Mutating a minibinder against PyrR

The starting design is a 78-residue minibinder that lays its beta sheet against the bifunctional protein PyrR. All structures and binding changes here are computed predictions, not experimental observations.

Target sequence: MSASHDAERAGSARDRAHDDGGGGDARTVLDDQDISRALTRITHEILERNRDSAGLVLLGIPTRGVHLARRIAQRMSDVEDRAITAGALDVTMYRDDLRLKPARALEHTEIPDDIDGKVVVLIDDVLFSGRTIRAALDALTELGRPKAVQLAVLIDRGHRELPIRADFVGKNLPTSLVEQVKVRLTESDGSDAVSITGGQA

Starting binder: MRKLFVQDDEGIYIYYPEDLEEIRRILESYRGERVAVRVVFENGRSTPWFIMDEDMNLSDPDRTLSFDEYMEYVDERQ

The predicted pose of the binder on its target:
């Protein structure tokens, strides 16, 4: 009863009910078509700013950043009529609080091409603070010598302590410090949505 | 490896300067722009992010430095 029930169905059903506001004051602010249009716009903005798409490397920050990066890469492939893939950049061991964790986090890094001299576009779901970006820059410059990094996020909350900003933003969604932004993507969560929940103290 | 990060309106550019004089030259090339700047030293220590304004004064939440004061600050921390 408990083991097979827990392993197979509980996660999927509970994730869906949880995201549909089953226990909180969540509200949906982007649906699947909003996300699709935002990613299409971000794709064209990246290409407009970077004339030579062969000099680009797309890397997502796990978990949802990787899904978004792959969707952008597919759109970019369609526009450029060539295969463009996205990699992943695991930044776990470069965060301030991670010095106590195993170094295996780097094993989830997948770089499709040499990054030396390239423009790396880092993709994440929510820009929350500068800590993830600092960690990503440190991780990248340990792996190679990119020329530049551009930041793409689906959601920018606007609560930053540092001067770091995203170069491409799907939606500016200013929230209070006690609100939470949740991004759901089909690849990991069963459906596409962005919601805000009322904050807790 | 010493690294210099500069965020302008095109992205975060990454430089690999060999010495403080190269850092000075790179930052001087941004005169007239407003950019965010961070230096990472060979030992892994780094500066906070500073905003360099159009006149090359550098500030973080705690302080504002002239460019020469900033270069001294960087020198003392490496």
């Amino acid at each position: 009863m408990s083991a097979s029930h827990d392993a197979e169905r509980a996660g999927s059903a509970r994730d869906r009910a949880h995201d549909d506001g089953g226990g909180g004051d969540a509200r949906t602010v982007l649906d699947d078509q909003d996300i699709s249009r935002a990613l299409t716009r971000i794709t064209h903005e990246i290409l407009e700013r970077n004339r030579d798409s062969a000099g680009l490397v797309l890397l997502g920050i796990p978990t949802r950043g990787v899904h978004l990066a792959r969707r952008i890469a597919q759109r970019m492939s369609d526009v450029e009529d060539r295969a463009i893939t996205a990699g992943a950049l695991d930044v776990t061991m470069y965060r301030d609080d991670l010095r106590l964790k195993p170094a295996r986090a780097l094993e989830h890094t997948e770089i499709p091409d040499d990054i030396d001299g390239k423009v790396v576009v880092l993709i994440d779901d929510v820009l929350f603070s500068g800590r993830t970006i600092r960690a990503a820059l440190d991780a990248l410059t340990e792996l190679g010598r990119p020329k530049a990094v551009q930041l793409a996020v689906l959601i920018d909350r606007g609560h930053r302590e540092l001067p770091i900003r995203a170069d491409f933003v799907g939606k500016n969604l200013p929230t209070s410090l006690v609100e939470q932004v949740k991004v759901r993507l089909t690849e990991s969560d069963g459906s596409d949505a962005v919601s805000i929940t009322g904050g807790q103290a | 490896m010493r690294k210099l990060f500069v965020q302008d309106d095109e992205g975060i550019y990454i430089y690999y300067p060999e010495d403080l004089e190269e850092i000075r030259r790179i930052l001087e090339s941004y005169r007239g722009e407003r950019v965010a700047v961070r230096v990472v030293f060979e030992n892994g220590r780094s500066t906070p992010w500073f905003i360099m304004d159009e006149d090359m004064n550098l500030s973080d939440p705690d302080r504002t430095l002239s460019f020469d004061e900033y270069m001294e600050y960087v020198d003392e921390r490496q």

The binder's second strand pairs with the target backbone, I12 with target V149 and I14 with target K147. Binder F5 covers L137 and T141 on a target helix, while binder W49 reaches the target loop around P163. Mutations always name binder residues, and their contact partners belong to the target. Each mutant is built from the baseline, the best design so far.

We begin with I12->Q + Y13->F in the second strand, where I12 lies against target L137 and L151, and Y13 against A148. The pair is predicted to strongly disfavor binding. No reliable bound arrangement emerges. A polar amide among leucines is the likelier problem, although the lost tyrosine hydroxyl cannot be excluded.

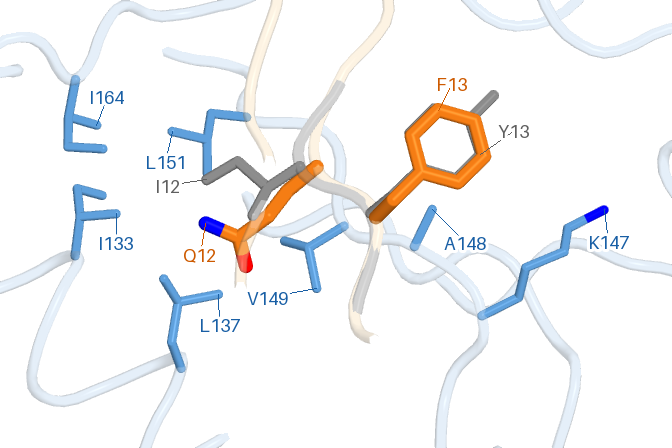
I12->Q + Y13->F on the baseline's pose near target L137, A148 and L151, with old side chains gray, new ones orange and target residues blue. These views use one predicted model apiece and draw its polar contacts as dashes; the text goes by what most predictions agree on, which may be fewer bonds.

Next comes D8->E + G11->N + A36->G. The D8 backbone hydrogen-bonds to target R165, G11 grazes Q150, and A36 rests on P163. Binding is expected to stay level with the baseline. N11 meets A148 and hydrogen-bonds to Q150, and binder E10 gains a salt bridge with target R49, but E8 and G36 largely let go. Gains and losses may cancel.

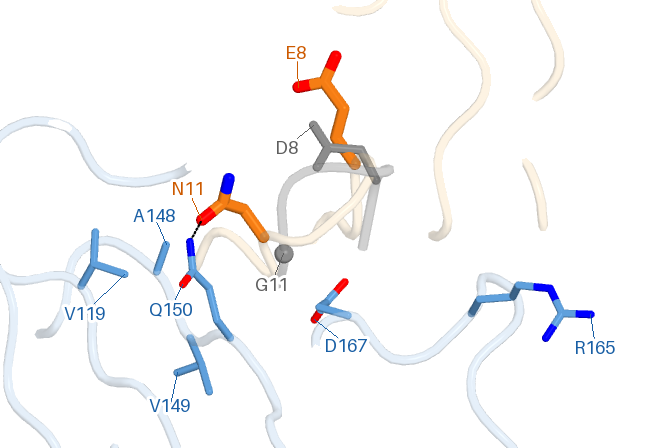
G11->N and D8->E near target A148, Q150 and R165.

A36->P + R38->Y alters the third strand. A36 touches target P163, while R38 forms a salt bridge with D138 but sits beside the positive R134. This mutant is probably a stronger binder, and it becomes the baseline. P36 keeps the P163 contact, Y38 hydrogen-bonds to both R134 and D138, and binder W49 now also reaches L162. Tyrosine plausibly suits this mixed-charge patch by bonding without repulsion, though proline may contribute too.

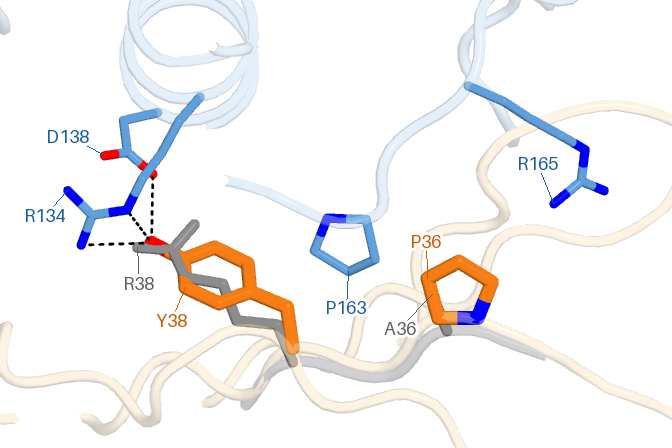
R38->Y and A36->P beside target R134, D138 and P163.

In F5->Y + I14->K + P36->I, the outgoing F5 covers target L137 and T141, I14 also leans on T141, and P36 meets P163. Predicted affinity worsens sharply. The model finds no convincing complex. Adding a hydroxyl and a charge to a nonpolar cluster could be costly, but the mutations cannot be judged separately.

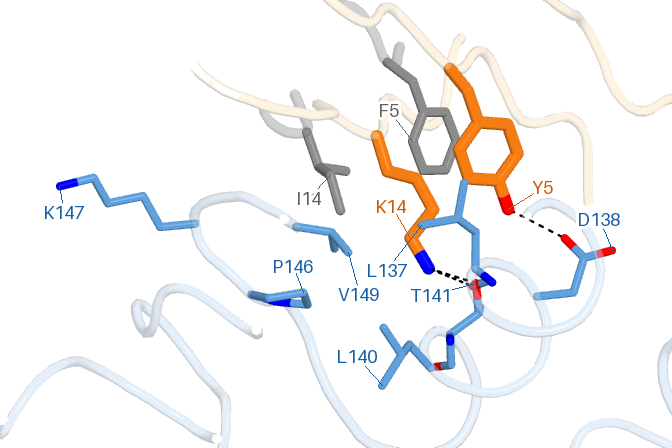
I14->K and F5->Y near target L137, T141 and K147.

Q7->M + D9->Q + E10->T changes the turn between the first two strands and its approach. Q7 hydrogen-bonds to the target R165 backbone, D9 makes a salt bridge with R165, and the backbones of D9 and E10 bond to R49 and Q150 respectively. The modelled hold is neither firmer nor looser. M7 lies along I164 and R165, Q9 makes only glancing contact, and T10 keeps the backbone bond. Nonpolar packing may offset the lost polar contacts.

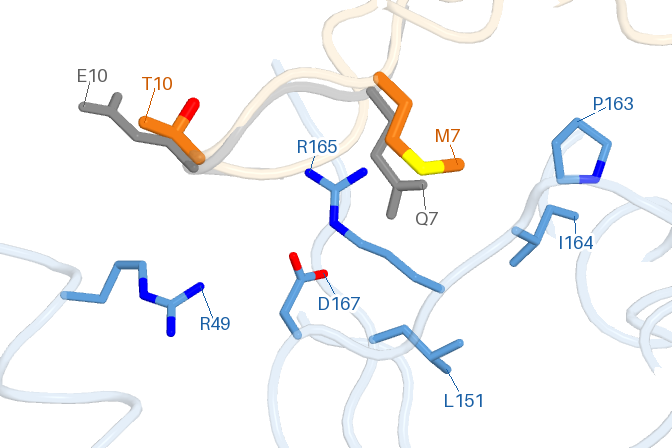
Q7->M and E10->T near target R49, I164 and R165.

D8->S + G11->P flanks the same turn, where the D8 backbone bonds to target R165 and G11 skims V149, Q150 and D167. These mutations are predicted to disfavor binding heavily. The binder has no dependable placement. Since asparagine was tolerated at position 11, the likely issue is proline, whose rigid ring and missing amide hydrogen could distort the hairpin.

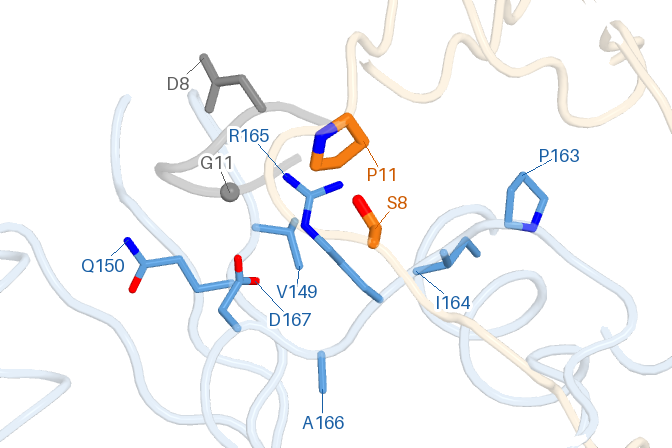
G11->P and D8->S on the baseline's pose, near target V149, Q150 and R165.

With I12->M + Y16->W, we replace the isoleucine against target L137 and L151 and a loop tyrosine that lies on R145 and bonds to the P146 backbone. Binding is expected to fall far below the baseline. M12 touches L137 and V149, and W16 touches T141 and R145, but the P146 bond disappears, as does the backbone bond from binder I14 to K147. The strand pairing appears to fray at that end.

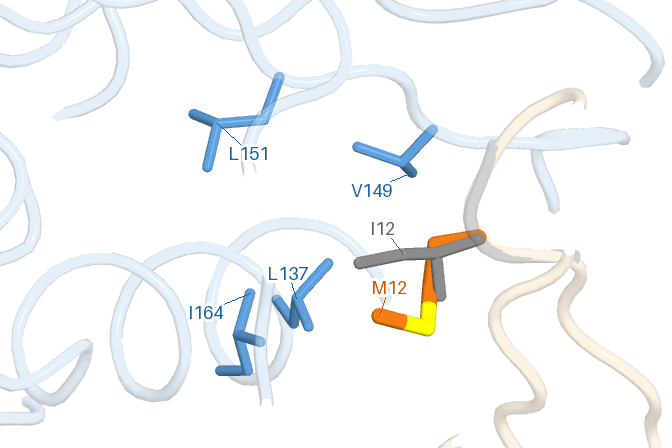
I12->M among target L137, V149 and L151.

Q7->N + I12->L + I51->L affects Q7 at target R165, I12 at L137 and L151, and the fourth strand's I51 at P163. The mutant is probably a much weaker binder. L12 keeps the strand pairing, but the shorter N7 scarcely reaches the target and L51 loses steady contact. Binder K3 also loses its salt bridge to E142, and Y38 its bond to D138. Even conservative swaps may unsettle the sheet, perhaps because leucine favors strands less than isoleucine does.

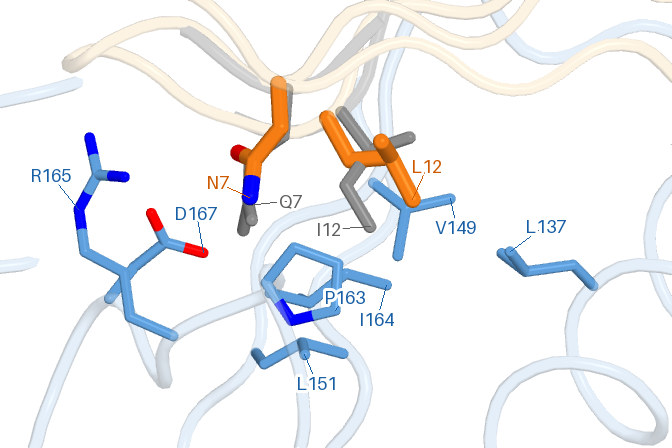
I12->L and Q7->N near target L137, V149 and R165.

Now consider P36->S + W49->E. P36 touches target P163, and W49 spans L137, L162, P163 and I164. Affinity is predicted to worsen. S36 retains its contact and E49 bonds to the I164 backbone, but it no longer reaches L137, and binder I14 and Y16 lose their hydrogen bonds. A small charged group probably covers this hydrophobic patch less well than an indole.

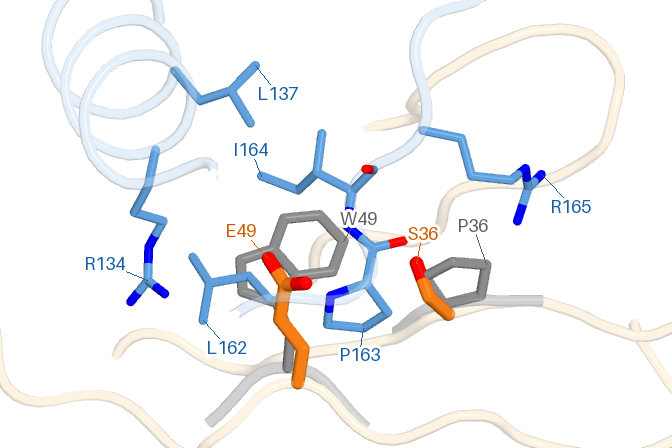
W49->E and P36->S near target L137, P163 and I164.

D9->E + I12->R + Y16->R replaces D9 at target R49 and R165, I12 at L137 and L151, and Y16 at R145 and P146. The computed hold is far looser. No trustworthy complex is found. R12 would put a charge among leucines and R16 would face another arginine, and either could be responsible.

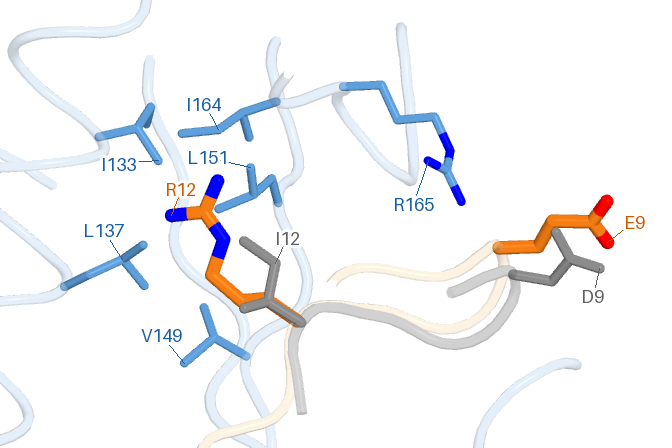
I12->R and D9->E on the baseline's pose, near target L137, L151 and R165.

In Y13->N + I51->V, the original tyrosine lies over target K147 and A148, and the isoleucine meets P163. The combination is predicted to favor binding and becomes the baseline. N13 only brushes its neighbors, V51 keeps P163, and binder I14 gains packing against K147 and A148. Removing bulk may let the strands settle closer, although neither mutation is tested alone.

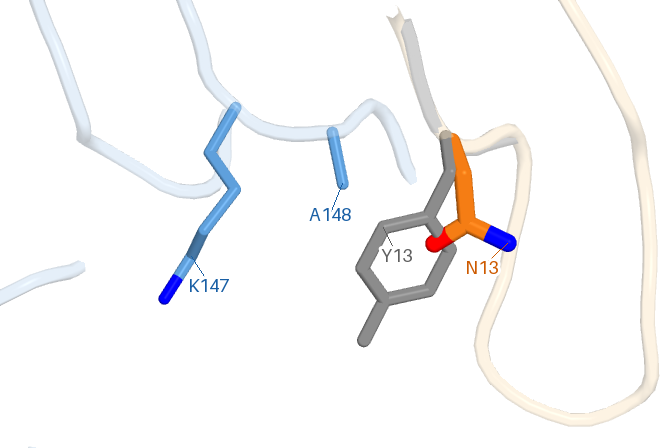
Y13->N beside target K147 and A148.

R2->Y + E10->K + S46->A changes three loop residues. R2 and S46 have no lasting target contact, and the E10 backbone bonds to target Q150. Binding is expected to increase, so all three are carried forward. K10 keeps the backbone bond, while Y2 and A46 remain uninvolved. The contacts do not explain the gain.

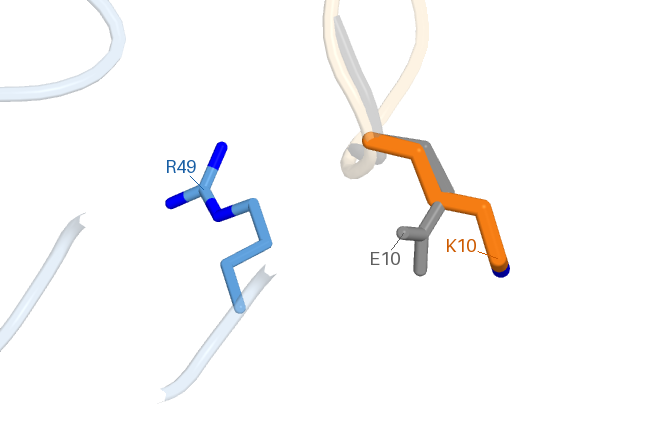
E10->K near target R49.

K3->R + F5->M sits in the first strand. K3 hydrogen-bonds to target T141 and forms a salt bridge with E142, and F5 covers L137 and T141. This mutant probably binds much like the baseline. R3 keeps only its packing against T141, while M5 covers the same residues as phenylalanine. Nonpolar coverage may matter more here than the lysine's polar bonds.

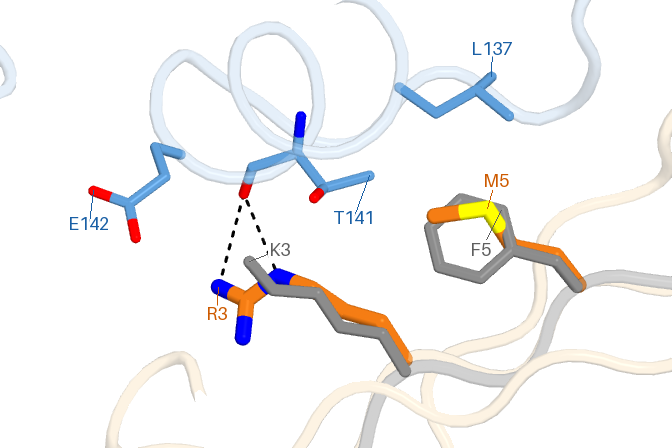
K3->R and F5->M beside target L137, T141 and E142.

I14->L + Y38->F replaces an isoleucine touching target T141, K147 and A148, and the tyrosine that bonds to D138. Predicted affinity declines. L14 keeps its backbone bond but shifts from T141 toward P146 and V149. F38 lies against R134 and L137, with no hydroxyl to offer D138. Either loss could account for the drop.

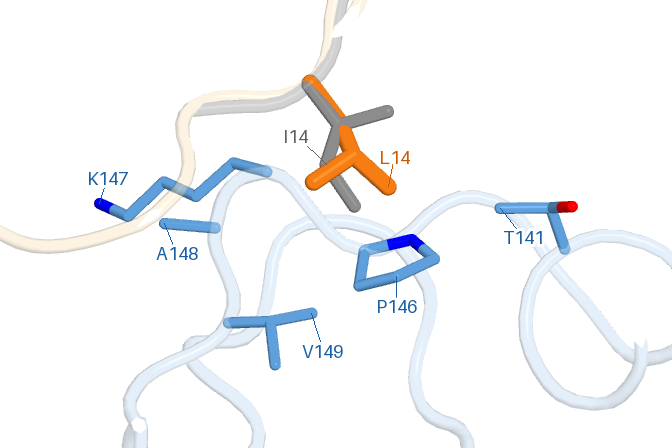
I14->L near target T141, P146 and V149.

K10->Q + G11->N returns to the turn, where the K10 backbone bonds to target Q150 and G11 makes only light contact. The modelled hold is about as firm as the baseline's. N11 again meets A148 and bonds to Q150, while the Q10 backbone bonds to R49 in place of binder D9. The turn seems simply to trade partners.

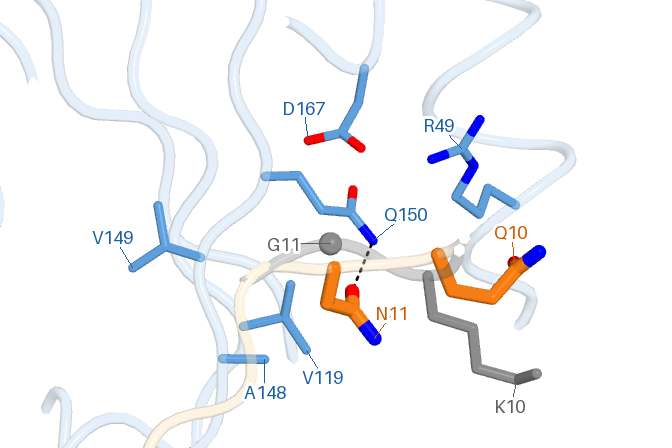
G11->N and K10->Q near target R49, A148 and Q150.

Q7->E + K10->Y + Y38->E alters the residues that bond to target R165, Q150 and D138 respectively. The set is predicted to strongly disfavor binding. The model cannot place this binder with confidence. E38 would give up the aromatic ring and bring a negative charge near D138, but the other mutations may share the blame.

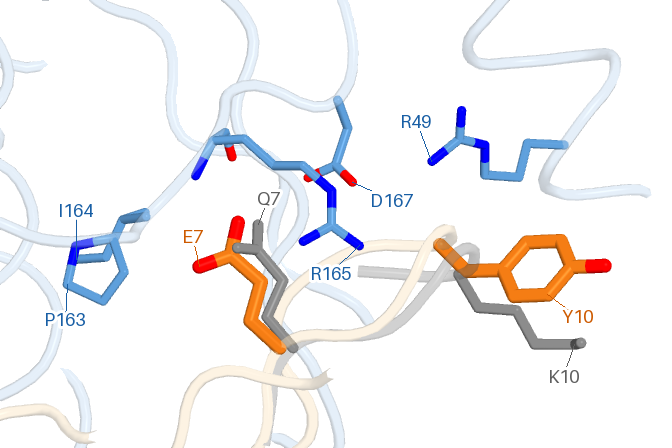
Q7->E and K10->Y on the baseline's pose, near target R49, R165 and D167.

The best design overall carries R2->Y + E10->K + Y13->N + A36->P + R38->Y + S46->A + I51->V. It is predicted to bind far better than the start, with a confidently modelled interface.

Final binder: MYKLFVQDDKGINIYYPEDLEEIRRILESYRGERVPVYVVFENGRATPWFVMDEDMNLSDPDRTLSFDEYMEYVDERQ

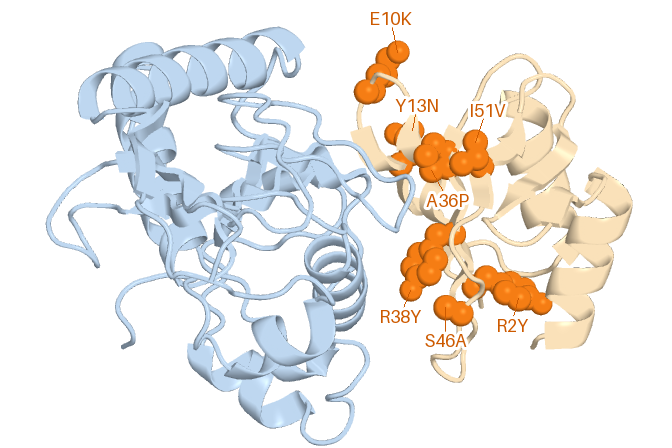
The final complex, with the target pale blue, the binder pale orange and the side chains that differ from the start as orange spheres.

The predictions favor a binder that pairs a strand with target K147 and V149 and covers the surface around L137, T141 and P163 with nonpolar side chains. Isoleucine is preferred at binder positions 12 and 14, since every mutant replacing either fares worse, though always alongside other mutations. Binder position 5 takes phenylalanine or methionine, 49 suits tryptophan, and compact proline and valine at 36 and 51 fit against target P163. Tyrosine is favored at binder 38, facing target R134 and D138, and at 16, bonding to the target P146 backbone. Binder position 13 needs no large ring, and the turn accepts several polar residues. The predictions argue against charged or polar groups in the hydrophobic center, proline at binder 11, and assuming that leucine can stand in for isoleucine.